Nanobody trials against the divalent cation tolerance protein

The target is the divalent cation tolerance protein, a member of a family linked to metal tolerance in bacteria; the chain used here may be one domain of it. The binder is a nanobody, a single antibody domain that reaches its target mainly through three loops, CDR1 to CDR3. Residues in both proteins are numbered sequentially along the chains shown, not by an antibody scheme.

Target sequence: MFSICYVTTPTMIVASTLSKILVQNRRVAACVNIVPSVTSVYEWEGELKEDTECLMIIKTQTSRVKDIIELVKANHPYDCPEIISMPMGEGYVPYLDWISQKTGSRIG

Starting binder sequence: QVQLVESGGGLVQAGGSLRLSCAASGSVSSIYIMGWYRQAPGKQRELVAAINSDGDLEYADSVKGRFTLSRDNAKNTVYLQMNSLKPEDTAVYYCNVVSGRRYWGQGTQVTVSS

Predicted starting complex, target first:
């Protein structure tokens, strides 16, 4: 079973550094795509806010999502970073197998 | 554990310069981000400048060309050289180290008078 995680970061240096931790150092994610500029639009205290952030799109096995949450919490400058996940649907099987191999688990 | 010692803040006239320093002592992991954030009254804390263990640098747009972040690896210290200071740079500046955990300095006040 596979999942995609979304994490926003305030800057590119946070996104790139977290990606190296997740993919290379701890091997809990197979790949991270970084979208360098997204606009976050939301209402706060009666005012419309528009923030520029980076978005990390993290591809992994579902069994690794809890590890990713803990690593992002520990290595993110904000106390409550945006971390959400969603299950993958169907995918290209060789690519899904590659995700499993890179995260140290076999598809059973 | 990491301990942070900040120095260099103060009062300066517009157009002037200050240099902030932040020394990290203790066990810093081989993968880290070190830098400075600032918070003006009534505003959210924002990035000023950061450097990671690979030497990648990032600056807020509002300080590019005026502020320079540098690092002394032997001392685990980052320096923020702030030139051409403006009244809008007035804020509390916080050293930040992210290395397996988040560490924040106590903050140092920078006040830029017109």
């Amino acid at each position: 079973m596979f999942s995609i995680c979304y994490v926003t970061t305030p800057t590119m240096i946070v996104a790139s550094t977290l990606s190296k931790i997740l993919v290379q150092n701890r091997r809990v994610a197979a790949c991270v795509n970084i979208v360098p500029s997204v606009t976050s639009v939301y209402e706060w205290e009666g005012e419309l806010k528009e923030d520029t952030e980076c978005l990390m799109i993290i591809k992994t096995q579902t069994s690794r999502v809890k590890d990713i949450i803990e690593l992002v919490k520990a290595n993110h400058p904000y106390d409550c970073p945006e971390i959400i996940s969603m299950p993958m649907g169907e995918g290209y099987v060789p690519y899904l197998d590659w995700i499993s191999q890179k995260t140290g688990s076999r598809i059973g | 554990q990491v301990q942070l010692v900040e120095s260099g803040g103060g009062l300066v006239q517009a157009g002037g310069s200050l240099r902030l320093s932040c020394a990290a002592s203790g066990s810093v992991s081989s993968i880290y981000i070190m830098g400075w954030y600032r918070q003006a009254p009534g505003k959210q804390r924002e990035l000023v400048a950061a450097i990671n263990s690979d030497g990648d640098l990032e600056y807020a747009d509002s300080v590019k060309g005026r502020f320079t972040l540098s690092r002394d690896n032997a001392k685990n210290t980052v320096y923020l050289q702030m030139n051409s200071l403006k009244p809008e740079d007035t804020a509390v500046y916080y050293c930040n180290v992210v290395s397996g955990r988040r560490y924040w300095g106590q903050g140092t006040q920078v006040t830029v008078s017109s």

The site on the target is mostly helical. One helix supplies Met12 to Arg26, with greasy residues such as Ile13 and Ile21, polar ones such as Ser16, Thr17, Gln24 and Asn25, and the positive Lys20. The end of a second helix supplies Lys73, Ala74 and Asn75, and loops add Thr11 and the stretch His76 to Asp79.

In the starting model, the binder's CDR1 rests Ile31 and Ile33 on the first helix. In CDR2, Asn52 hydrogen-bonds to the target's Thr17, Asp54 forms a salt bridge with Lys20, and the side chain of Glu58 hydrogen-bonds to the backbone of Met12 and Ile13. In CDR3, Arg102 lies along His76, Pro77 and Tyr78 and pairs with Asp79. All structures here are computed, and whether a substitution strengthens or weakens binding is likewise a prediction that no experiment has checked.

Trial 1 makes two substitutions, aspartate 54 to tyrosine and glycine 100 to asparagine. Carrying them, the binder is predicted to bind better than the reference, and both are carried forward. Asp54 had a salt bridge with the target's Lys20; Tyr54 lies against that lysine instead, while the binder's Asp56 now forms a salt bridge with it and a hydrogen bond to Ser16. At position 100, a backbone hydrogen bond to Asn75 gives way to slight contact with Ala74. A likely reason is that Lys20 keeps a negative partner and gains an aromatic neighbour, though the two substitutions are not separated.

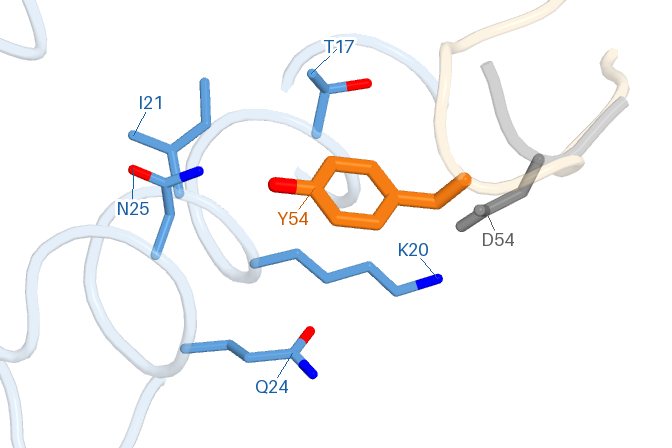
Close-up of aspartate 54 to tyrosine, old side chain gray and new one orange, with the target's Thr17, Lys20, Ile21, Gln24 and Asn25 in blue. In every panel, a dashed line is a polar contact in that particular model; the text counts only contacts that most of the models share.

Trial 2 combines tyrosine 32 to histidine, isoleucine 51 to proline, asparagine 100 to serine and arginine 101 to tyrosine. Predicted affinity is flagged down, far below the reference, which stays as it was. In the reference all four side chains touch the target only lightly: Tyr32 near Thr17, Ile51 near Ile13, and Asn100 and Arg101 near Ala74. The variant has no reliable modelled placement, so its contacts cannot be compared. Lost contacts alone do not explain so large a drop; proline's rigidity may disturb the CDR2 loop, but no single substitution can be blamed.

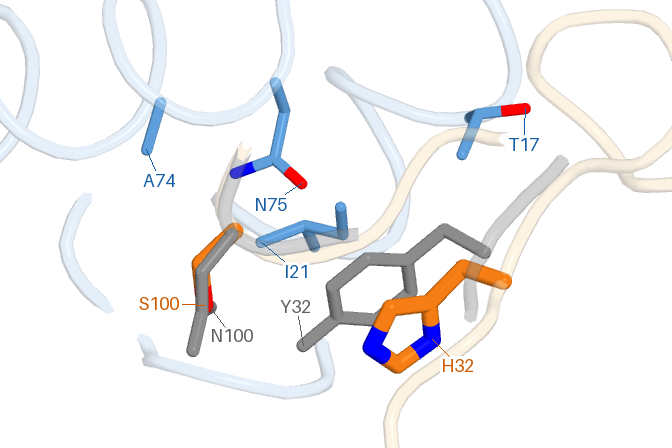
Close-up of asparagine 100 to serine and tyrosine 32 to histidine, laid onto the earlier design's pose, with the target's Thr17, Ile21, Ala74 and Asn75.

Trial 3 brings in isoleucine 33 to tyrosine, asparagine 52 to methionine, aspartate 56 to tyrosine and arginine 102 to histidine. The change is predicted to hurt binding badly, and the reference is kept. Before it, Ile33 rests on the target's Val14 and Thr17, Asn52 hydrogen-bonds to Thr17, Asp56 holds Ser16 and Lys20, and Arg102 pairs with Asp79. No dependable pose shows what replaces these. One plausible contribution is that methionine cannot offer Thr17 the side-chain hydrogen bond that asparagine does.

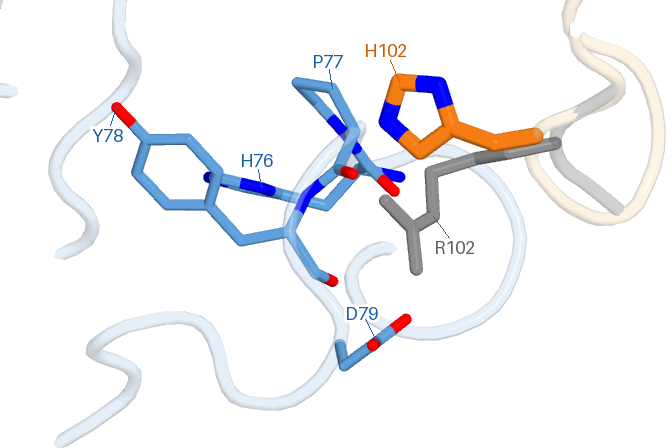
Close-up of arginine 102 to histidine, laid onto the earlier design's pose, with the target's His76, Pro77, Tyr78 and Asp79.

Trial 4 tests arginine 102 to lysine alone. With it in place, the target is predicted to be engaged about as well as by the reference, and the substitution is not carried forward. Arg102 lies along the target's His76, Pro77 and Tyr78 and forms a salt bridge with Asp79. Lys102 gives up that salt bridge but stays on the same loop, and its side chain hydrogen-bonds to the backbone of Lys73 and His76. Both residues are long and positively charged, and the new hydrogen bonds may offset the lost pairing.

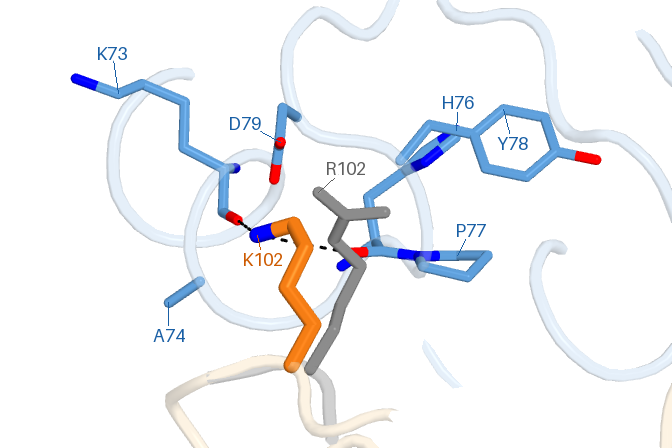
Close-up of arginine 102 to lysine, with the target's Lys73, Ala74, His76, Pro77, Tyr78 and Asp79.

Trial 5 tests aspartate 56 to glycine alone. Carrying it, the binder is predicted to bind far worse than the reference, which does not change. Asp56 hydrogen-bonds to the target's Ser16 and forms a salt bridge with Lys20. Glycine has no side chain to do either, and the variant's position on the target is not reliably modelled. The likely reason is that, with Tyr54 beside it, Asp56 is the binder's only charged partner for Lys20.

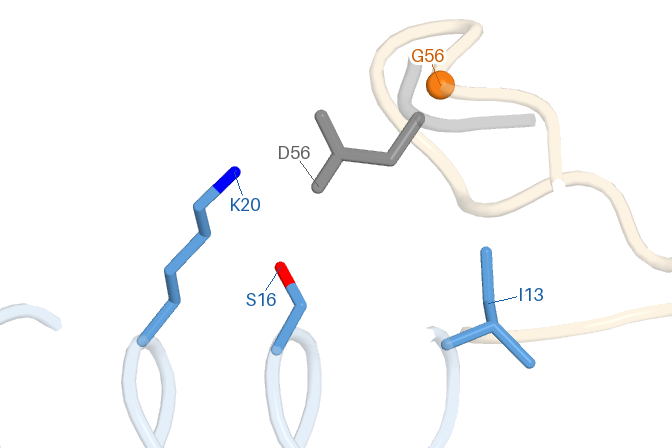
Close-up of aspartate 56 to glycine, laid onto the earlier design's pose, with the target's Ile13, Ser16 and Lys20.

Trial 6 pairs asparagine 52 to lysine with tyrosine 54 to proline. Predicted affinity is flagged down by a large margin, and neither substitution is kept. Asn52 had rested on the target's Ile13 and Thr17 with a hydrogen bond to Thr17, and Tyr54 had covered Lys20. The model finds no trustworthy arrangement for the replacements. Lysine 52 probably adds positive charge to a region where the target already presents Lys20, but the proline may matter just as much.

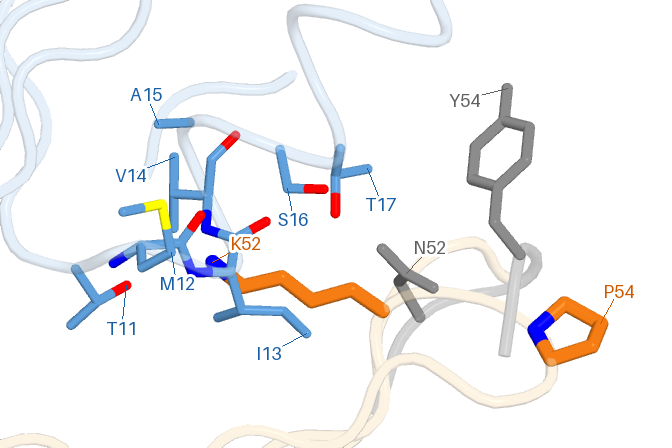
Close-up of asparagine 52 to lysine and tyrosine 54 to proline, laid onto the earlier design's pose, with target residues Thr11 to Thr17.

Trial 7 tests isoleucine 33 to leucine alone. The change is predicted to help binding by a large margin, and it is carried forward. Ile33 rested on the target's Val14 and Thr17, whereas Leu33 rests on Ile13. Around it, the binder's Tyr32 now lies against Asn25, Tyr54 hydrogen-bonds to Asn25, and the backbone of Arg102 bonds to that of Ala74. Glu58 loses its packing on Met12, and Arg102 its packing on Pro77. Since the two side chains are equally large and greasy, the gain probably comes from shape, and from how the neighbours settle.

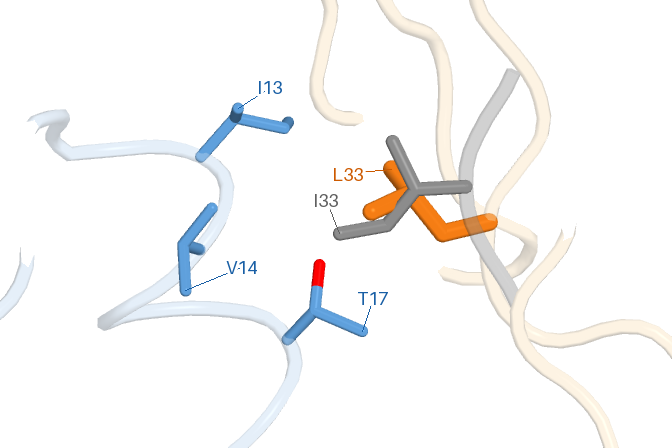
Close-up of isoleucine 33 to leucine, with the target's Ile13, Val14 and Thr17.

Trial 8 joins tyrosine 32 to aspartate with arginine 102 to lysine. With both in place, the target is predicted to be engaged better than by the reference, and both are carried forward. Tyr32 lay against the target's Ile21 and Asn25; Asp32 still touches Ile21 and hydrogen-bonds to Asn25. Lys102 gives up the salt bridge with Asp79, while its side chain hydrogen-bonds to the backbone of Lys73, His76 and Tyr78. Aspartate's polarity plausibly suits Asn25. The lysine was neutral alone in an earlier background, which hints at position 32 without proving it.

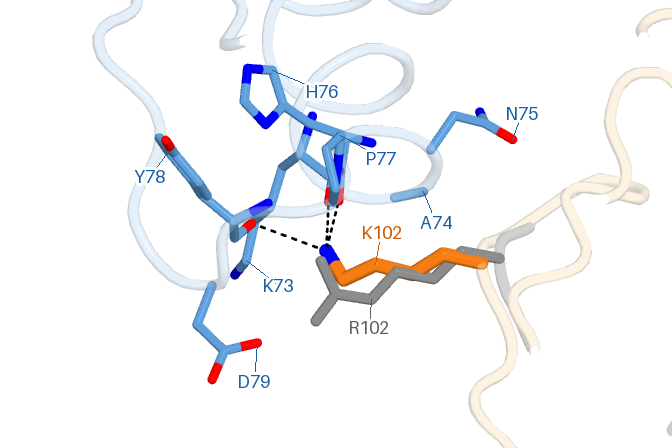
Close-up of arginine 102 to lysine, with the target's Lys73, Ala74, Asn75, His76, Pro77, Tyr78 and Asp79.

Trial 9 makes aspartate 56 to asparagine and asparagine 100 to serine. Carrying them, the binder is predicted to bind about like the reference, and neither is carried forward. Asn56 keeps its place on the target's Ile13 and its hydrogen bond to Ser16, and replaces the salt bridge to Lys20 with a hydrogen bond. Residue 100 only grazes Ala74 and Asn75 as serine, much as before. Asparagine matches aspartate in size and can still hydrogen-bond, which may be why losing the charge costs so little.

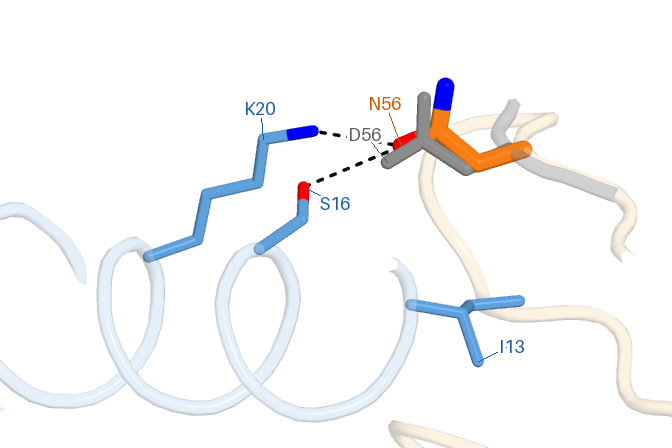
Close-up of aspartate 56 to asparagine, with the target's Ile13, Ser16 and Lys20.

Trial 10 tests valine 98 to leucine alone. Predicted affinity is flagged flat, and the reference is retained. Both side chains rest on the target's Asn75. Nearby, the binder's Leu33 gains contact with Thr17, while Arg101 loses a backbone hydrogen bond to Asn75 and Lys102 its packing on Pro77. Leucine is only slightly larger and just as greasy, so a small effect is unsurprising.

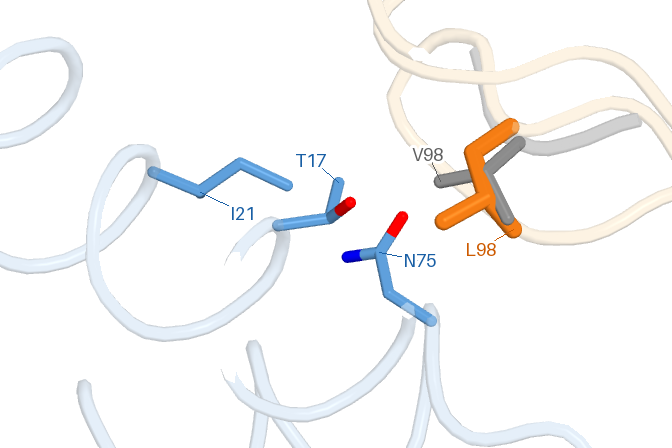
Close-up of valine 98 to leucine, with the target's Thr17, Ile21 and Asn75.

Trial 11 makes asparagine 52 to tyrosine and aspartate 56 to glutamate. The change is predicted to hurt binding severely, and the reference stands. Asn52 hydrogen-bonds to the target's Thr17; Asp56 touches Ile13, hydrogen-bonds to Ser16 and pairs with Lys20. The variant's pose is too uncertain to show what survives. Tyrosine is much bulkier than asparagine and may not fit against the helix, but the glutamate's share is unknown.

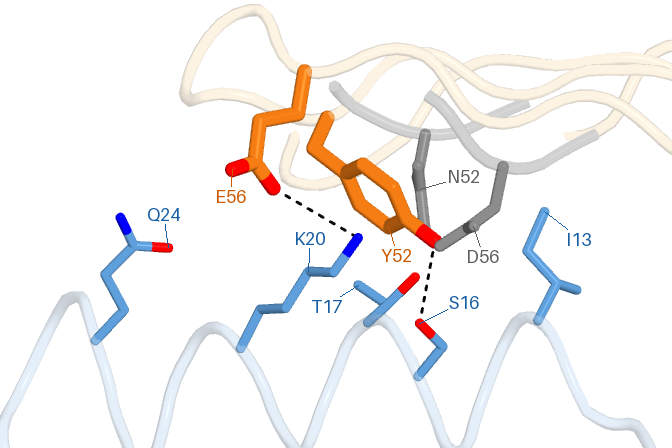
Close-up of asparagine 52 to tyrosine and aspartate 56 to glutamate, with the target's Ile13, Ser16, Thr17, Lys20 and Gln24.

Trial 12 combines tyrosine 54 to phenylalanine, aspartate 56 to glutamate, glutamate 58 to glycine and valine 98 to threonine. With these in place, the target is predicted to be engaged far worse than by the reference, and none is kept. Phe54 still covers the target's Lys20 but loses the hydrogen bond to Asn25. Glu56 keeps Ser16 and Lys20, and Thr98 adds a hydrogen bond to Asn75. Gly58, however, merely brushes Ile13, where Glu58 had bonded to the backbone of Met12 and Ile13. That missing side chain is a likely contributor, not an isolated cause.

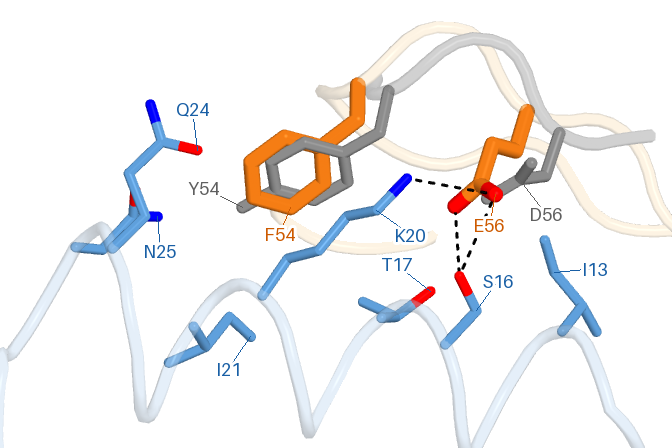
Close-up of tyrosine 54 to phenylalanine and aspartate 56 to glutamate, with the target's Ile13, Ser16, Thr17, Lys20, Ile21, Gln24 and Asn25.

Trial 13 combines isoleucine 51 to leucine, tyrosine 54 to proline, aspartate 56 to lysine and glutamate 58 to aspartate. Carrying them, the binder is predicted to bind far worse than the reference, which remains. Lys56 has only faint contact with the target and no salt bridge to Lys20. Asp58 stays on Ile13 without the backbone hydrogen bonds, Pro54 keeps Lys20 but not Asn25, and Leu51 touches as little as Ile51 did. Swapping a negative charge for a positive one near Lys20 probably hurts, though four substitutions share the result.

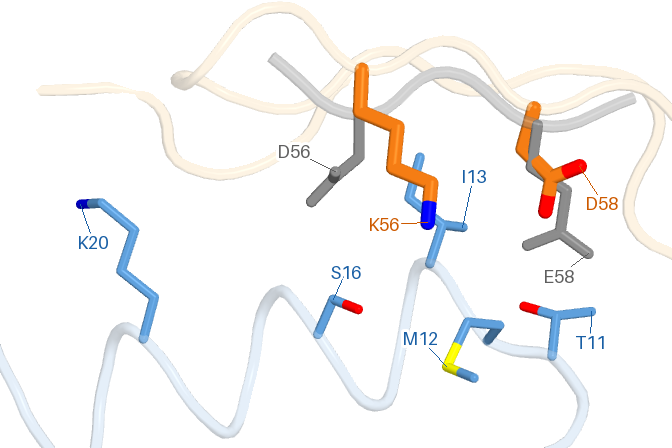
Close-up of glutamate 58 to aspartate and aspartate 56 to lysine, with the target's Thr11, Met12, Ile13, Ser16 and Lys20.

Trial 14 tests asparagine 100 to glycine alone. Predicted affinity is flagged unchanged, and the substitution is not carried forward. Asn100 has only light contact with the target's Arg26, Ala74 and Asn75, and Gly100 still skims the last two. The asparagine side chain seems to contribute little here.

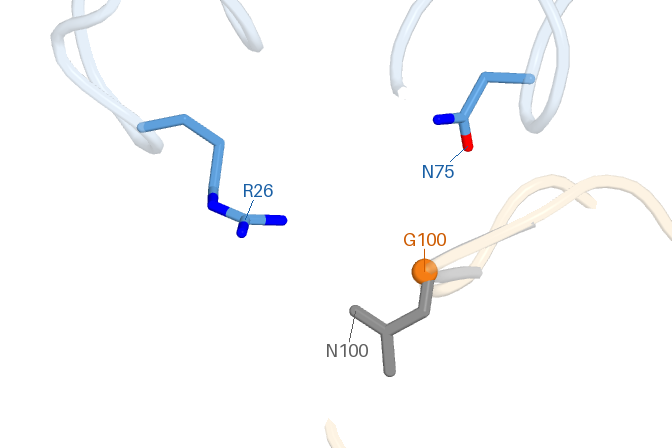
Close-up of asparagine 100 to glycine, with the target's Arg26 and Asn75.

Trial 15 makes leucine 33 to glutamine and tyrosine 54 to phenylalanine. The change is predicted to hurt binding greatly, and the reference is unchanged. Leu33 rests on the target's Ile13, while Tyr54 covers Lys20 and hydrogen-bonds to Asn25. No firm pose is available for the pair. Polar glutamine is probably a poor match for greasy Ile13, and phenylalanine cannot make tyrosine's side-chain hydrogen bond; the two effects are not separated.

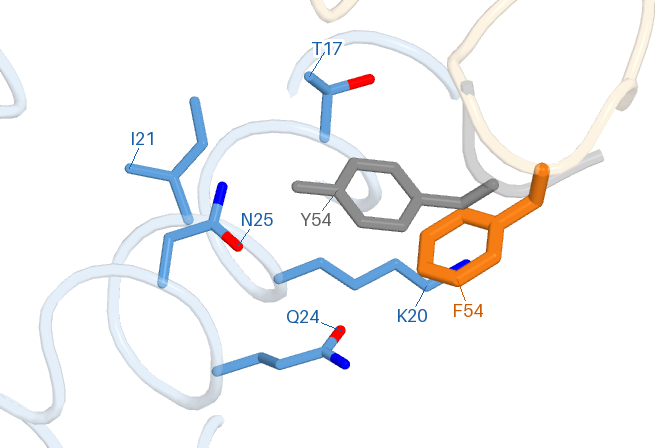
Close-up of tyrosine 54 to phenylalanine, laid onto the earlier design's pose, with the target's Thr17, Lys20, Ile21, Gln24 and Asn25.

Trial 16 combines tyrosine 54 to tryptophan, aspartate 56 to glycine, valine 98 to leucine and asparagine 100 to glycine. With these in place, the target is predicted to be engaged better than by the reference, and all four are carried forward. Trp54 lies on the target's Lys20 and Asn25 and hydrogen-bonds to Gln24. Gly56 gives up Ser16 and the Lys20 salt bridge, Leu98 stays on Asn75, and Gly100 makes only slight contact. The larger aromatic ring may compensate for the lost aspartate. Positions 98 and 100 were neutral when changed alone, but the tryptophan was not tested by itself.

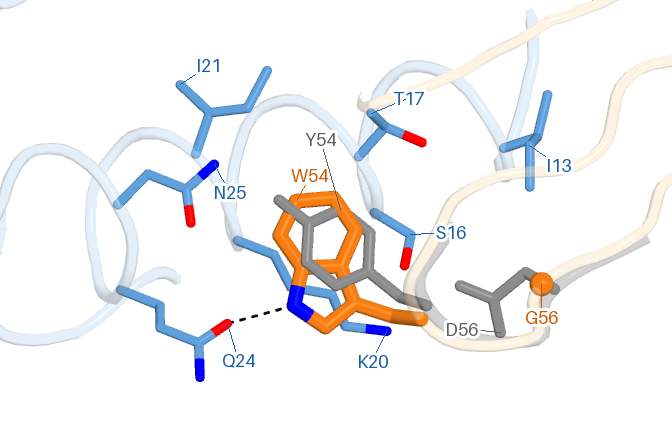
Close-up of tyrosine 54 to tryptophan and aspartate 56 to glycine, with the target's Ile13, Ser16, Thr17, Lys20, Ile21, Gln24 and Asn25.

Trial 17 makes tryptophan 54 to arginine and glutamate 58 to arginine. Carrying them, the binder is predicted to bind far worse than the reference, which is kept. Trp54 had covered the target's Lys20 and Asn25, and Glu58 had held the backbone of Met12 and Ile13. The new arginines cannot be placed with confidence. Arginine 54 probably sets positive charge against Lys20, but either substitution could be responsible.

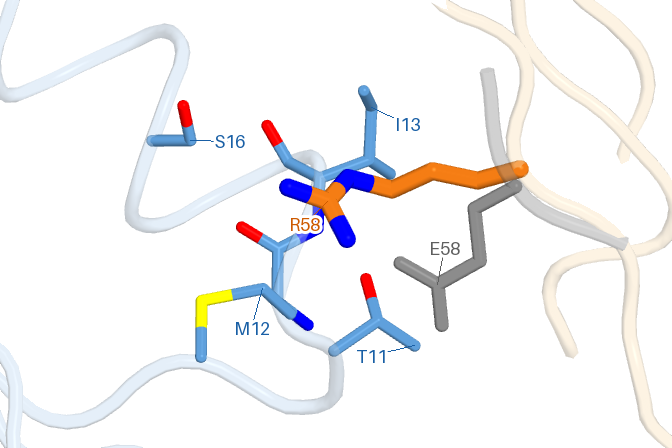
Close-up of glutamate 58 to arginine, laid onto the earlier design's pose, with the target's Thr11, Met12, Ile13 and Ser16.

Trial 18 combines leucine 33 to aspartate, asparagine 52 to serine, tryptophan 54 to serine and arginine 101 to histidine. Predicted affinity is flagged sharply down, and the reference holds. In the reference, Leu33 rests on the target's Thr17, Asn52 on Ile13 and Thr17, Trp54 on Lys20 and Asn25, and Arg101 on Ala74. The variant's own contacts remain unresolved. Serine is far smaller than tryptophan and probably leaves Lys20 uncovered, though the other three changes may contribute.

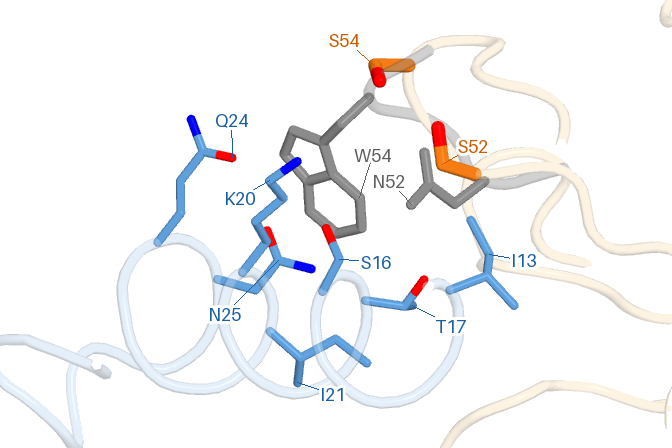
Close-up of tryptophan 54 to serine and asparagine 52 to serine, laid onto the earlier design's pose, with the target's Ile13, Ser16, Thr17, Lys20, Ile21, Gln24 and Asn25.

Trial 19 tests lysine 102 to phenylalanine alone. The change is predicted to hurt binding by a wide margin, and it is not carried forward. Phe102 keeps the backbone bond to the target's Ala74 and rests on Asn75, His76 and Pro77. It loses the lysine side chain's hydrogen bonds to the backbone of Lys73, His76 and Tyr78. Phenylalanine has no hydrogen-bonding group in its side chain, so greasy contact apparently does not make up the difference.

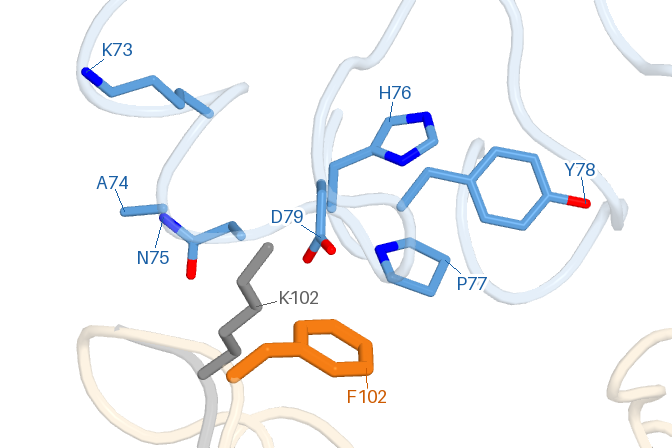
Close-up of lysine 102 to phenylalanine, with the target's Lys73, Ala74, Asn75, His76, Pro77, Tyr78 and Asp79.

The overall best is the design from trial 16, predicted to bind far better than the starting one. It differs from the start by Asp32, Leu33, Trp54, Gly56, Leu98 and Lys102; position 100 is back to its original glycine.

Final binder sequence: QVQLVESGGGLVQAGGSLRLSCAASGSVSSIDLMGWYRQAPGKQRELVAAINSWGGLEYADSVKGRFTLSRDNAKNTVYLQMNSLKPEDTAVYYCNVLSGRKYWGQGTQVTVSS

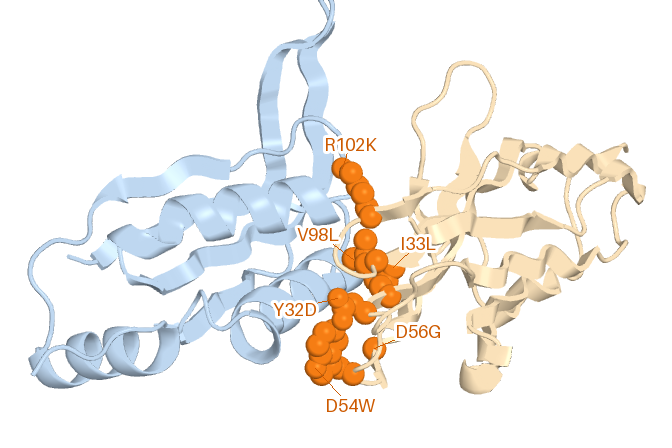
The whole final complex, target pale blue and binder pale orange, with the side chains that differ from the start as orange spheres.

What this target wants, as far as the predictions go, is a binder that covers Lys20, holds the start of the first helix, and hydrogen-bonds to the loop after the second. At position 54 they favor a large aromatic that can also hydrogen-bond, tryptophan or tyrosine; proline, arginine, serine and phenylalanine appear only in combinations that fare far worse. Position 56 depends on its neighbour: beside Tyr54, aspartate or asparagine serves and glycine alone is very costly, yet glycine is tolerated in the combination that brings Trp54. Extra positive charge near Lys20 is best avoided.

Position 102 favors a long, positive side chain, arginine or lysine; phenylalanine alone is far worse. At position 33, leucine clearly beats isoleucine, while polar or bulkier replacements occur only in failing groups. Keeping Asn52 for Thr17 and Glu58 for the backbone of Met12 and Ile13 is the safer choice, since every group that replaces either fares far worse, though neither was tested alone. Asp32 suits Asn25, with the doubt that it arrived alongside another change. Position 98 accepts valine or leucine, and position 100 accepts asparagine or glycine, with little difference, so effort is better spent elsewhere.